Changing a minibinder against a DUF4154 domain-containing protein

The target is a DUF4154 domain-containing protein from Niastella populi.

Target sequence: MVVMIVFSVSPFGYGKAQNAMNYSVHANIIYHFTKYVDWPEKSKTDDFIIGVIGETMLFDELKRITGNKKAWNQRIVVRRFSPSQTTYDCHILFVSEEESSSLKKITARTEKDPVLLVCEEKGGASKGACISFNVVSDRLKLEINKKNIDQRGLSIANELLRLGTLVK

Starting binder sequence: EEEEEEEEDEEIEKAMEKFLEALKKAKKDENSAEAFDKIIDALIELMLKSPKAGQSFPLNFLRKFAKKIKKLNQ

Folding the sequences together gives this model.
Amino acid sequence: MVVMIVFSVSPFGYGKAQNAMNYSVHANIIYHFTKYVDWPEKSKTDDFIIGVIGETMLFDELKRITGNKKAWNQRIVVRRFSPSQTTYDCHILFVSEEESSSLKKITARTEKDPVLLVCEEKGGASKGACISFNVVSDRLKLEINKKNIDQRGLSIANELLRLGTLVK
Amino acid sequence: EEEEEEEEDEEIEKAMEKFLEALKKAKKDENSAEAFDKIIDALIELMLKSPKAGQSFPLNFLRKFAKKIKKLNQ
Repeated sequence: MVVMIVFSVSPFGYGKAQNAMNYSVHANIIYHFTKYVDWPEKSKTDDFIIGVIGETMLFDELKRITGNKKAWNQRIVVRRFSPSQTTYDCHILFVSEEESSSLKKITARTEKDPVLLVCEEKGGASKGACISFNVVSDRLKLEINKKNIDQRGLSIANELLRLGTLVK
Repeated sequence: EEEEEEEEDEEIEKAMEKFLEALKKAKKDENSAEAFDKIIDALIELMLKSPKAGQSFPLNFLRKFAKKIKKLNQ
């Protein structure tokens, strides 16, 4: 087996110093989405899949935090997806800020499926995502678009809806 | 505004009590990441279940708290 060591100094700089510990908070919040969002019955028969698009530390943090937990009776599986896929077989799909240029296409490819689309682009929930993580003045906030969630056949509990700012 | 601030102070005090309890339960054989996760989970649940809780997570405070947990476990 050949181990490739890749130095990603130049393109990796924008979030590294600030975001390394932040993704533990993101991952814990995303885990709570599994408790406060309800999927259609047809989505409850196999593993609960949390998809991650982009090279983010969130992938590892989600695997660590959810590794021995369930979404109700479903085992949680974390998978990496490509921004170029035509279908996304998952319950939650997270799009990193780095892949925000693909958000419009991913929205269109998932909008008729019961997929909770989550991003970290400011204003992403007004551009088709269900929930957007924003950092403002070193505070993590959620923007939540209930209409987008409802249109995907999902149901969000009032407790979670109140936790974020409702956007159109 | 004074009434809203008093309610937020009460919620902060409850969160501080939960943080302190979590710190006391941290053991030598429980790593600091697991302790931090438990505290964050408790904070999220408090915010979800309390109408008086705020809508944002103060990352600077949480980073400082995570460092304090790591120091106590060493």

All structures and binding effects described here are computed predictions, and none has been measured.

The first step is R63L, in the binder's third helix. Predicted affinity after this change stands below that of the starting design. Arg63 lies against the target's Met21, hydrogen bonds to Asn22 and forms a salt bridge with Asp138. Leucine, shorter and uncharged, only rests against Asn22, so the loss of those polar links probably explains the decline. The starting design remains the current lead.

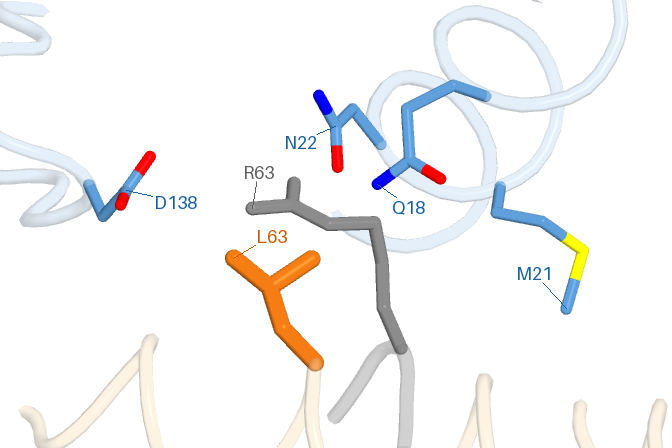
R63L near target residues Met21, Asn22 and Asp138, with the old side chain in gray, the new one in orange and the target's residues in blue. In every panel, a dashed line is a polar contact in that particular model; the text counts only contacts that most of the models share.

Next is I44L, in the second helix. The computed affinity it confers trails that of the current lead by a wide margin. Both side chains touch the target's Asn28, Ile29 and His32, but with leucine the binder shifts, and its Gln55 loses hydrogen bonds to the target backbone at Arg162 and Gly164. Isoleucine branches closer to the backbone than leucine does, and that shape may matter here. Ile44 stays.

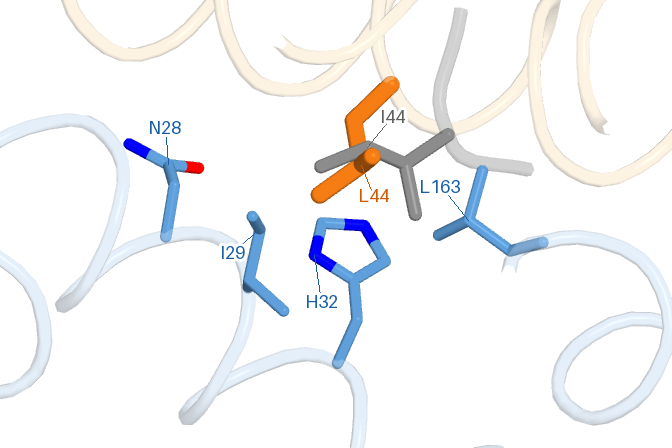
I44L with target residues Asn28, Ile29, His32 and Leu163.

In the R63T variant, the binder's predicted hold on the target is weaker. Threonine makes no lasting contact in place of arginine's links to the target's Met21, Asn22 and Asp138, and the binder's Asn60 also loses its backbone hydrogen bond to Asp138. Polarity alone seems insufficient: like leucine, threonine lacks the reach and the charge. Arg63 is kept.

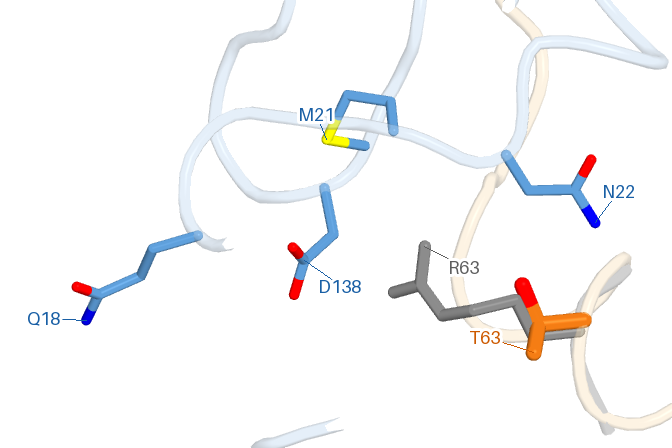
R63T with target residues Gln18, Met21, Asn22 and Asp138.

With P51Q, in the loop after the second helix, the modelled interaction is severely undermined. Either residue only grazes the target's Arg162, yet the binder's Leu48 and Gln55 both lose backbone-mediated hydrogen bonds to that residue. Proline restricts the backbone, so it may hold this loop in a shape that lets its neighbors bind. The change is dropped.

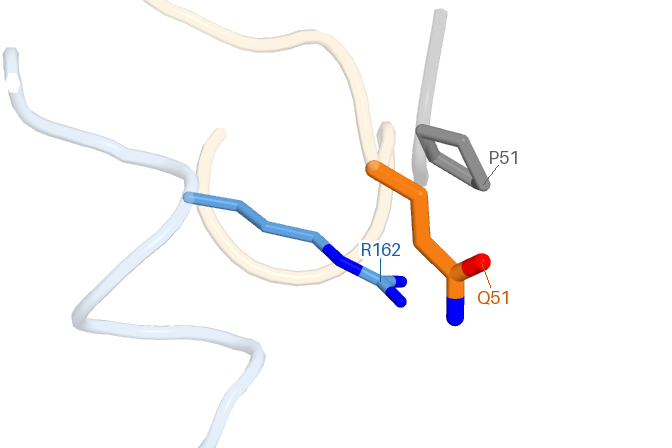
P51Q beside target residue Arg162.

Predicted affinity after L48M, in the second helix, stands above that of the current lead. Methionine keeps leucine's contacts with the target's Tyr36, Glu159, Leu160 and Leu163 and the backbone hydrogen bond to Arg162, while giving up His32. Elsewhere, the binder's Ile44 now reaches Leu163, as Met47 and Phe57 lose touch with it. These exchanges do not clearly explain the gain, though a flexible, unbranched chain may settle more easily into this largely hydrophobic patch. The variant becomes the current lead.

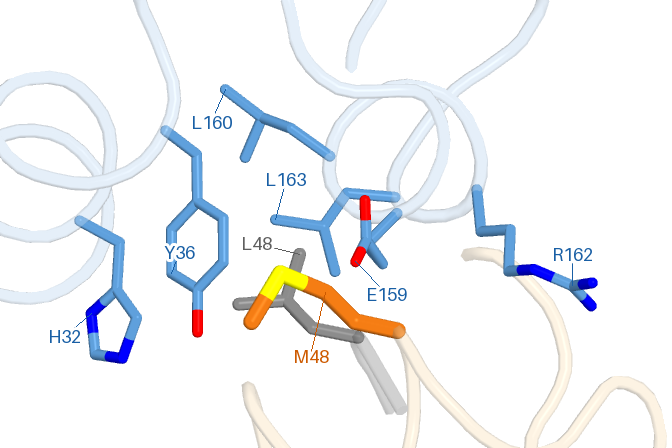
L48M among target residues His32, Tyr36, Glu159, Leu160, Arg162 and Leu163.

The affinity predicted for A33P+D37V+F57L+P58E trails far behind that of the current lead. The binder cannot be placed on the target with confidence, so its new contacts are unknown. Beforehand, Asp37 forms a salt bridge with the target's Arg64 and a hydrogen bond with Asn28, which a valine side chain cannot do, and Phe57 covers the target's Val25 and Ile29. Adding a proline to the second helix and removing one from the following loop could also disturb the backbone. No single change can be blamed, and none is kept.

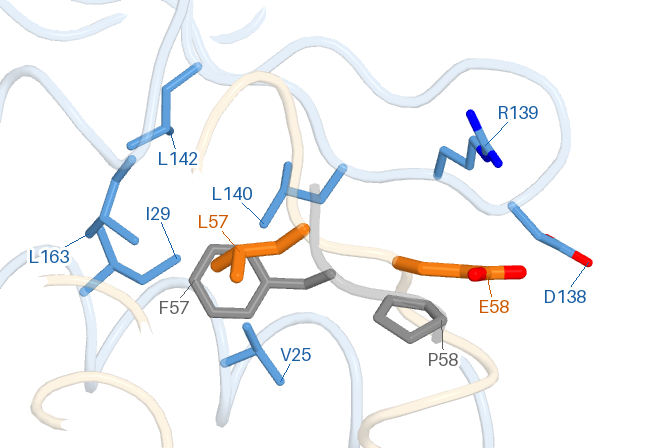
F57L and P58E with target residues including Val25, Ile29, Asp138, Arg139 and Leu140.

In the E5R variant, altered in the first helix, the binder's computed hold is essentially unchanged. Glu5 leans on the target's Arg139, and arginine does the same while bringing positive charge close to Arg139 and Lys141. Repulsion might be expected, but this spot appears to tolerate either charge. The current lead keeps Glu5.

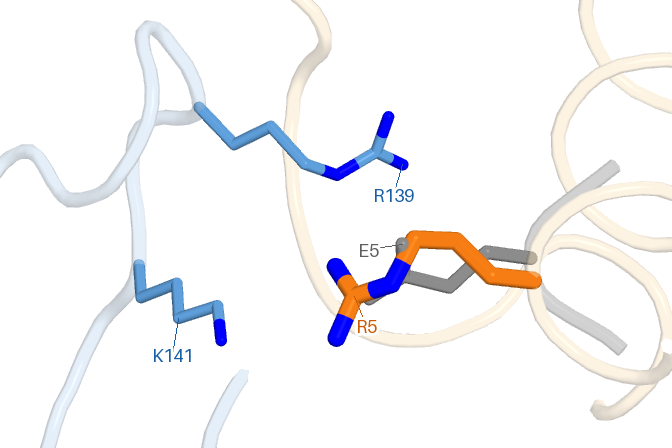
E5R near target residues Arg139 and Lys141.

N31T, in the loop before the second helix, leaves the predicted interaction about as it was. Neither asparagine nor threonine makes steady contact with the target, which fits that result. The binder's Leu59 slips off the target's Asn22 at no evident cost. The change is not carried forward.

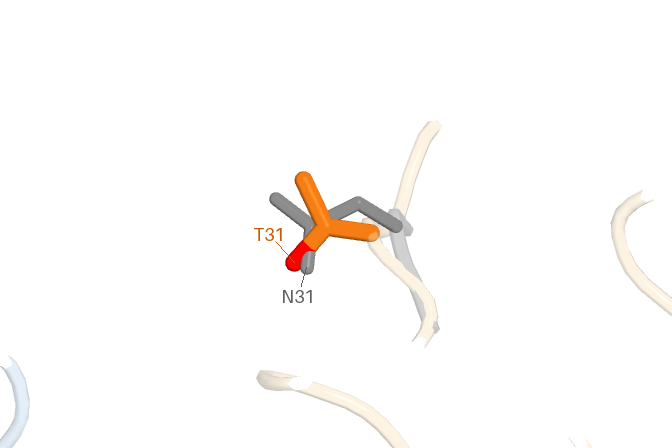
N31T, with no target residue close enough to be drawn.

I44L is now tried with Met48 in place, and predicted affinity stands far below that of the current lead. Leucine matches isoleucine's contacts with the target's Asn28, Ile29, His32 and Leu163. However, the binder's Glu45 loses its hydrogen bond to His32, and Gln55 its bond to the Arg162 backbone. An unchanged set of neighbors can apparently conceal a poorer fit, and Ile44 stays.

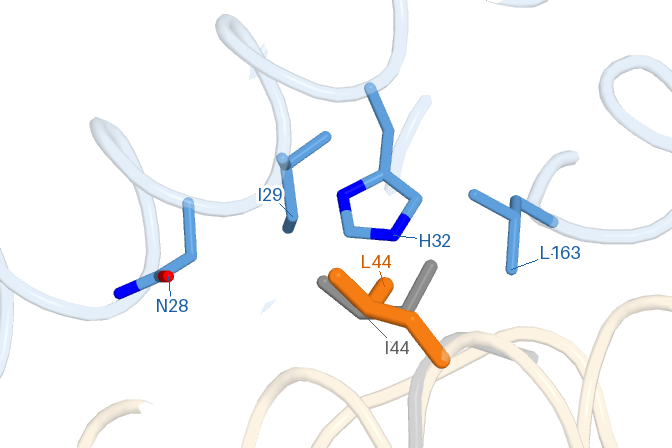
I44L in the Met48 design, with target residues Asn28, Ile29, His32 and Leu163.

The modelled affinity conferred by I44F trails that of the current lead by a long way. The ring keeps the target's Ile29, His32 and Leu163, leaves Asn28 and reaches Tyr36. Several other binder residues gain hydrophobic contacts, yet the design fares worse. As with leucine, shape seems to count for more than being hydrophobic, and the change is discarded.

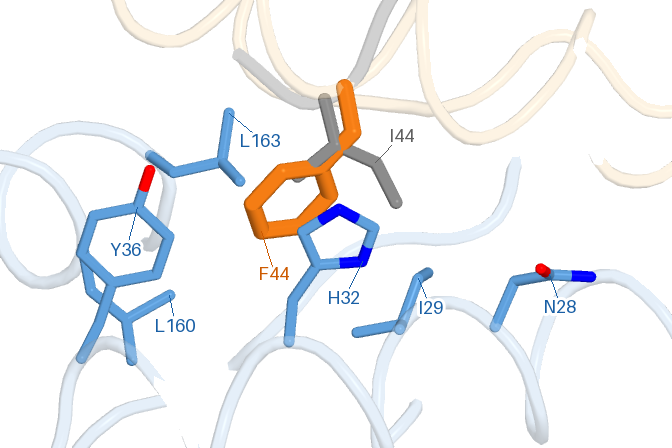
I44F with target residues Asn28, Ile29, His32, Tyr36, Leu160 and Leu163.

In the E5R+D41S+A66W+N73F variant, the binder's predicted hold is stronger. Arg5 again lies against the target's Arg139. In the second helix, Ser41 gives up aspartate's hydrogen bond to the target's His32 and only brushes that residue and Asn28. In the third, Trp66 offers the target's Met21 a much broader surface than alanine does, while position 73 has no steady contact before or after.

E5R alone made little difference, so the gain presumably involves the other changes. Better coverage of Met21 is plausible, but no variant isolates it. All four changes pass into the new current lead.

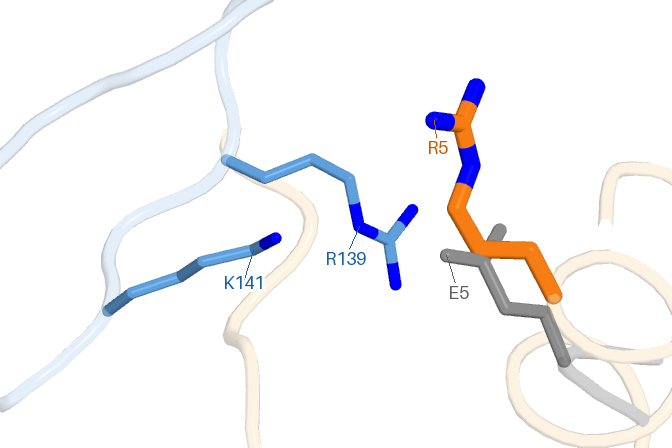
E5R, one of this step's changes, near target residues Arg139 and Lys141.

Due to D9R+A33L+I40V+M48L, the computed interaction is badly undermined. In the first helix, Arg9 forfeits aspartate's salt bridge with the target's Arg139 and finds no steady partner. Leu33 now rests on the target's Arg64, and Val40 adds Val25 to its contact with Asn28. Leu48 touches the same residues as methionine, but reverses an earlier favorable change. That reversal and the lost salt bridge are reasonable suspects, though their effects cannot be separated. The set is dropped.

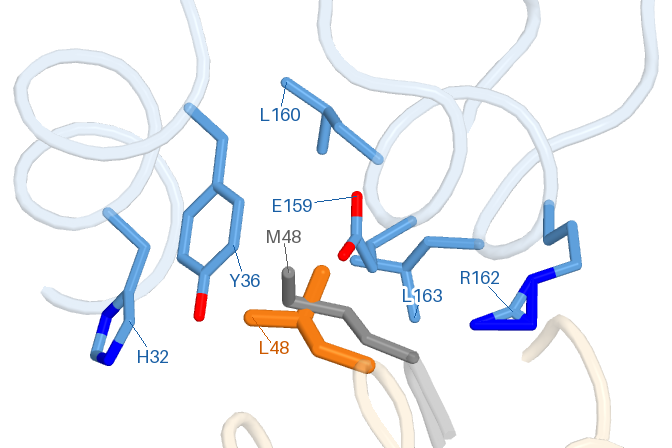
M48L among target residues His32, Tyr36, Glu159, Leu160, Arg162 and Leu163.

Predicted affinity after D37N+I44M+N60H+K70I stands far below that of the current lead. Asn37 still touches the target's Ile65 but loses the salt bridge to Arg64 and the hydrogen bond to Asn28. Met44 keeps the target's Ile29 and His32 while losing Asn28 and Leu163. His60 preserves the backbone hydrogen bond to the target's Asp138, and position 70 stays out of steady contact. The losses at 37 and 44 are the likelier causes, although neither is tested alone. The current lead is retained.

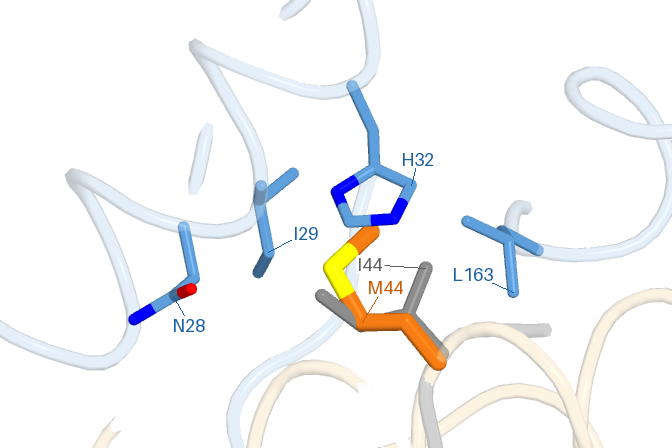
I44M with target residues Asn28, Ile29, His32 and Leu163.

Applied to the design carrying Ser41 and Trp66, I44L confers a predicted affinity that trails that of the current lead. Leucine again meets the target's Asn28, Ile29, His32 and Leu163, while the binder's Gln55 loses its bond to the Gly164 backbone and Phe57 trades Val25 for Leu140. The penalty is smaller than before, but the recurring disturbance at Gln55 suggests that leucine seats the binder differently. Ile44 remains.

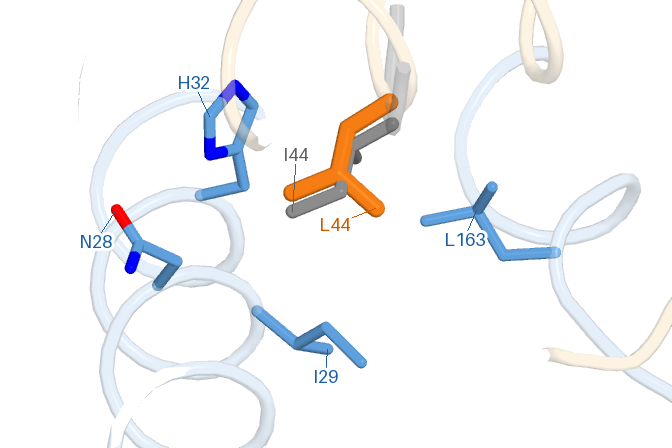
I44L in the Trp66 design, with target residues Asn28, Ile29, His32 and Leu163.

In the F57V variant, altered in the loop before the third helix, the binder's modelled hold is weaker. Valine preserves the backbone-to-backbone hydrogen bond with the target's Leu140 but loses the ring's contacts with Val25, Ile29 and Leu163. A smaller side chain probably leaves this hydrophobic surface poorly covered, so Phe57 stays.

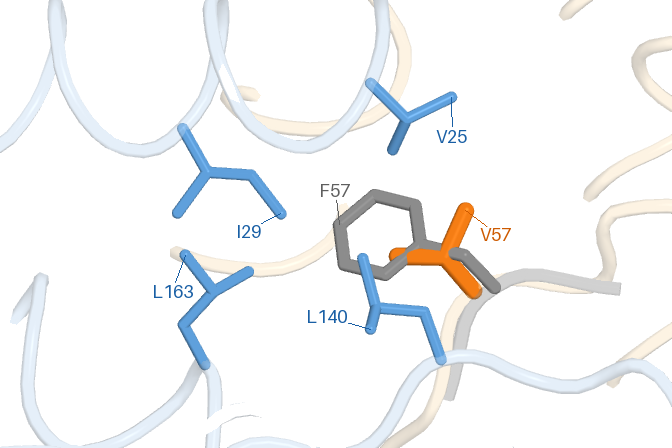
F57V with target residues Val25, Ile29, Leu140 and Leu163.

The best design overall carries E5R+D41S+L48M+A66W+N73F. It is predicted to bind far better than the starting design, and its interface is modelled with confidence.

Final binder sequence: EEEEREEEDEEIEKAMEKFLEALKKAKKDENSAEAFDKIISALIELMMKSPKAGQSFPLNFLRKFWKKIKKLFQ

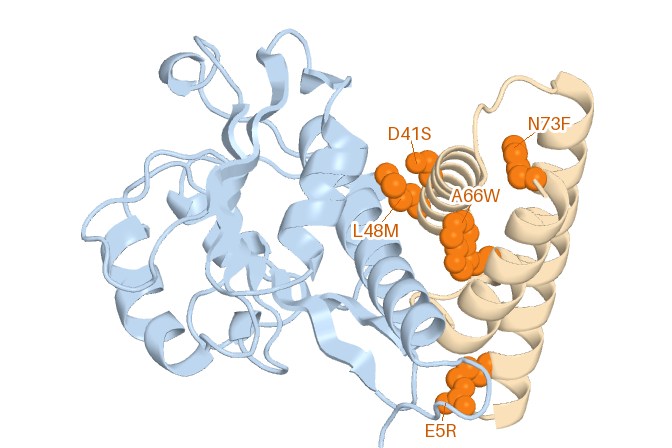
The whole final complex, with the target in pale blue, the binder in pale orange and the side chains that differ from the start as orange spheres.

The predictions favor closely fitted hydrophobic side chains at the center of this interface. That means isoleucine at binder position 44 against the target's Asn28, Ile29, His32 and Leu163, methionine at 48 beside Tyr36 and Leu160, and a large side chain such as phenylalanine at 57 over Val25 and Ile29. Tryptophan at 66, against the target's Met21, is promising but supported only as part of a group.

Around that center, the predictions favor a long, positive side chain at binder position 63 for the target's Asp138 and Asn22. Acidic residues at 37 and 9, facing the target's Arg64 and Arg139, look worth keeping, though they were changed only in combinations. Proline at 51 appears to support the backbone-mediated hydrogen bonds around the target's Arg162, while binder positions 5 and 31 tolerate the changes tried. The predictions argue against reshaping Ile44, shrinking Phe57, replacing Pro51 or removing the charge and reach of Arg63.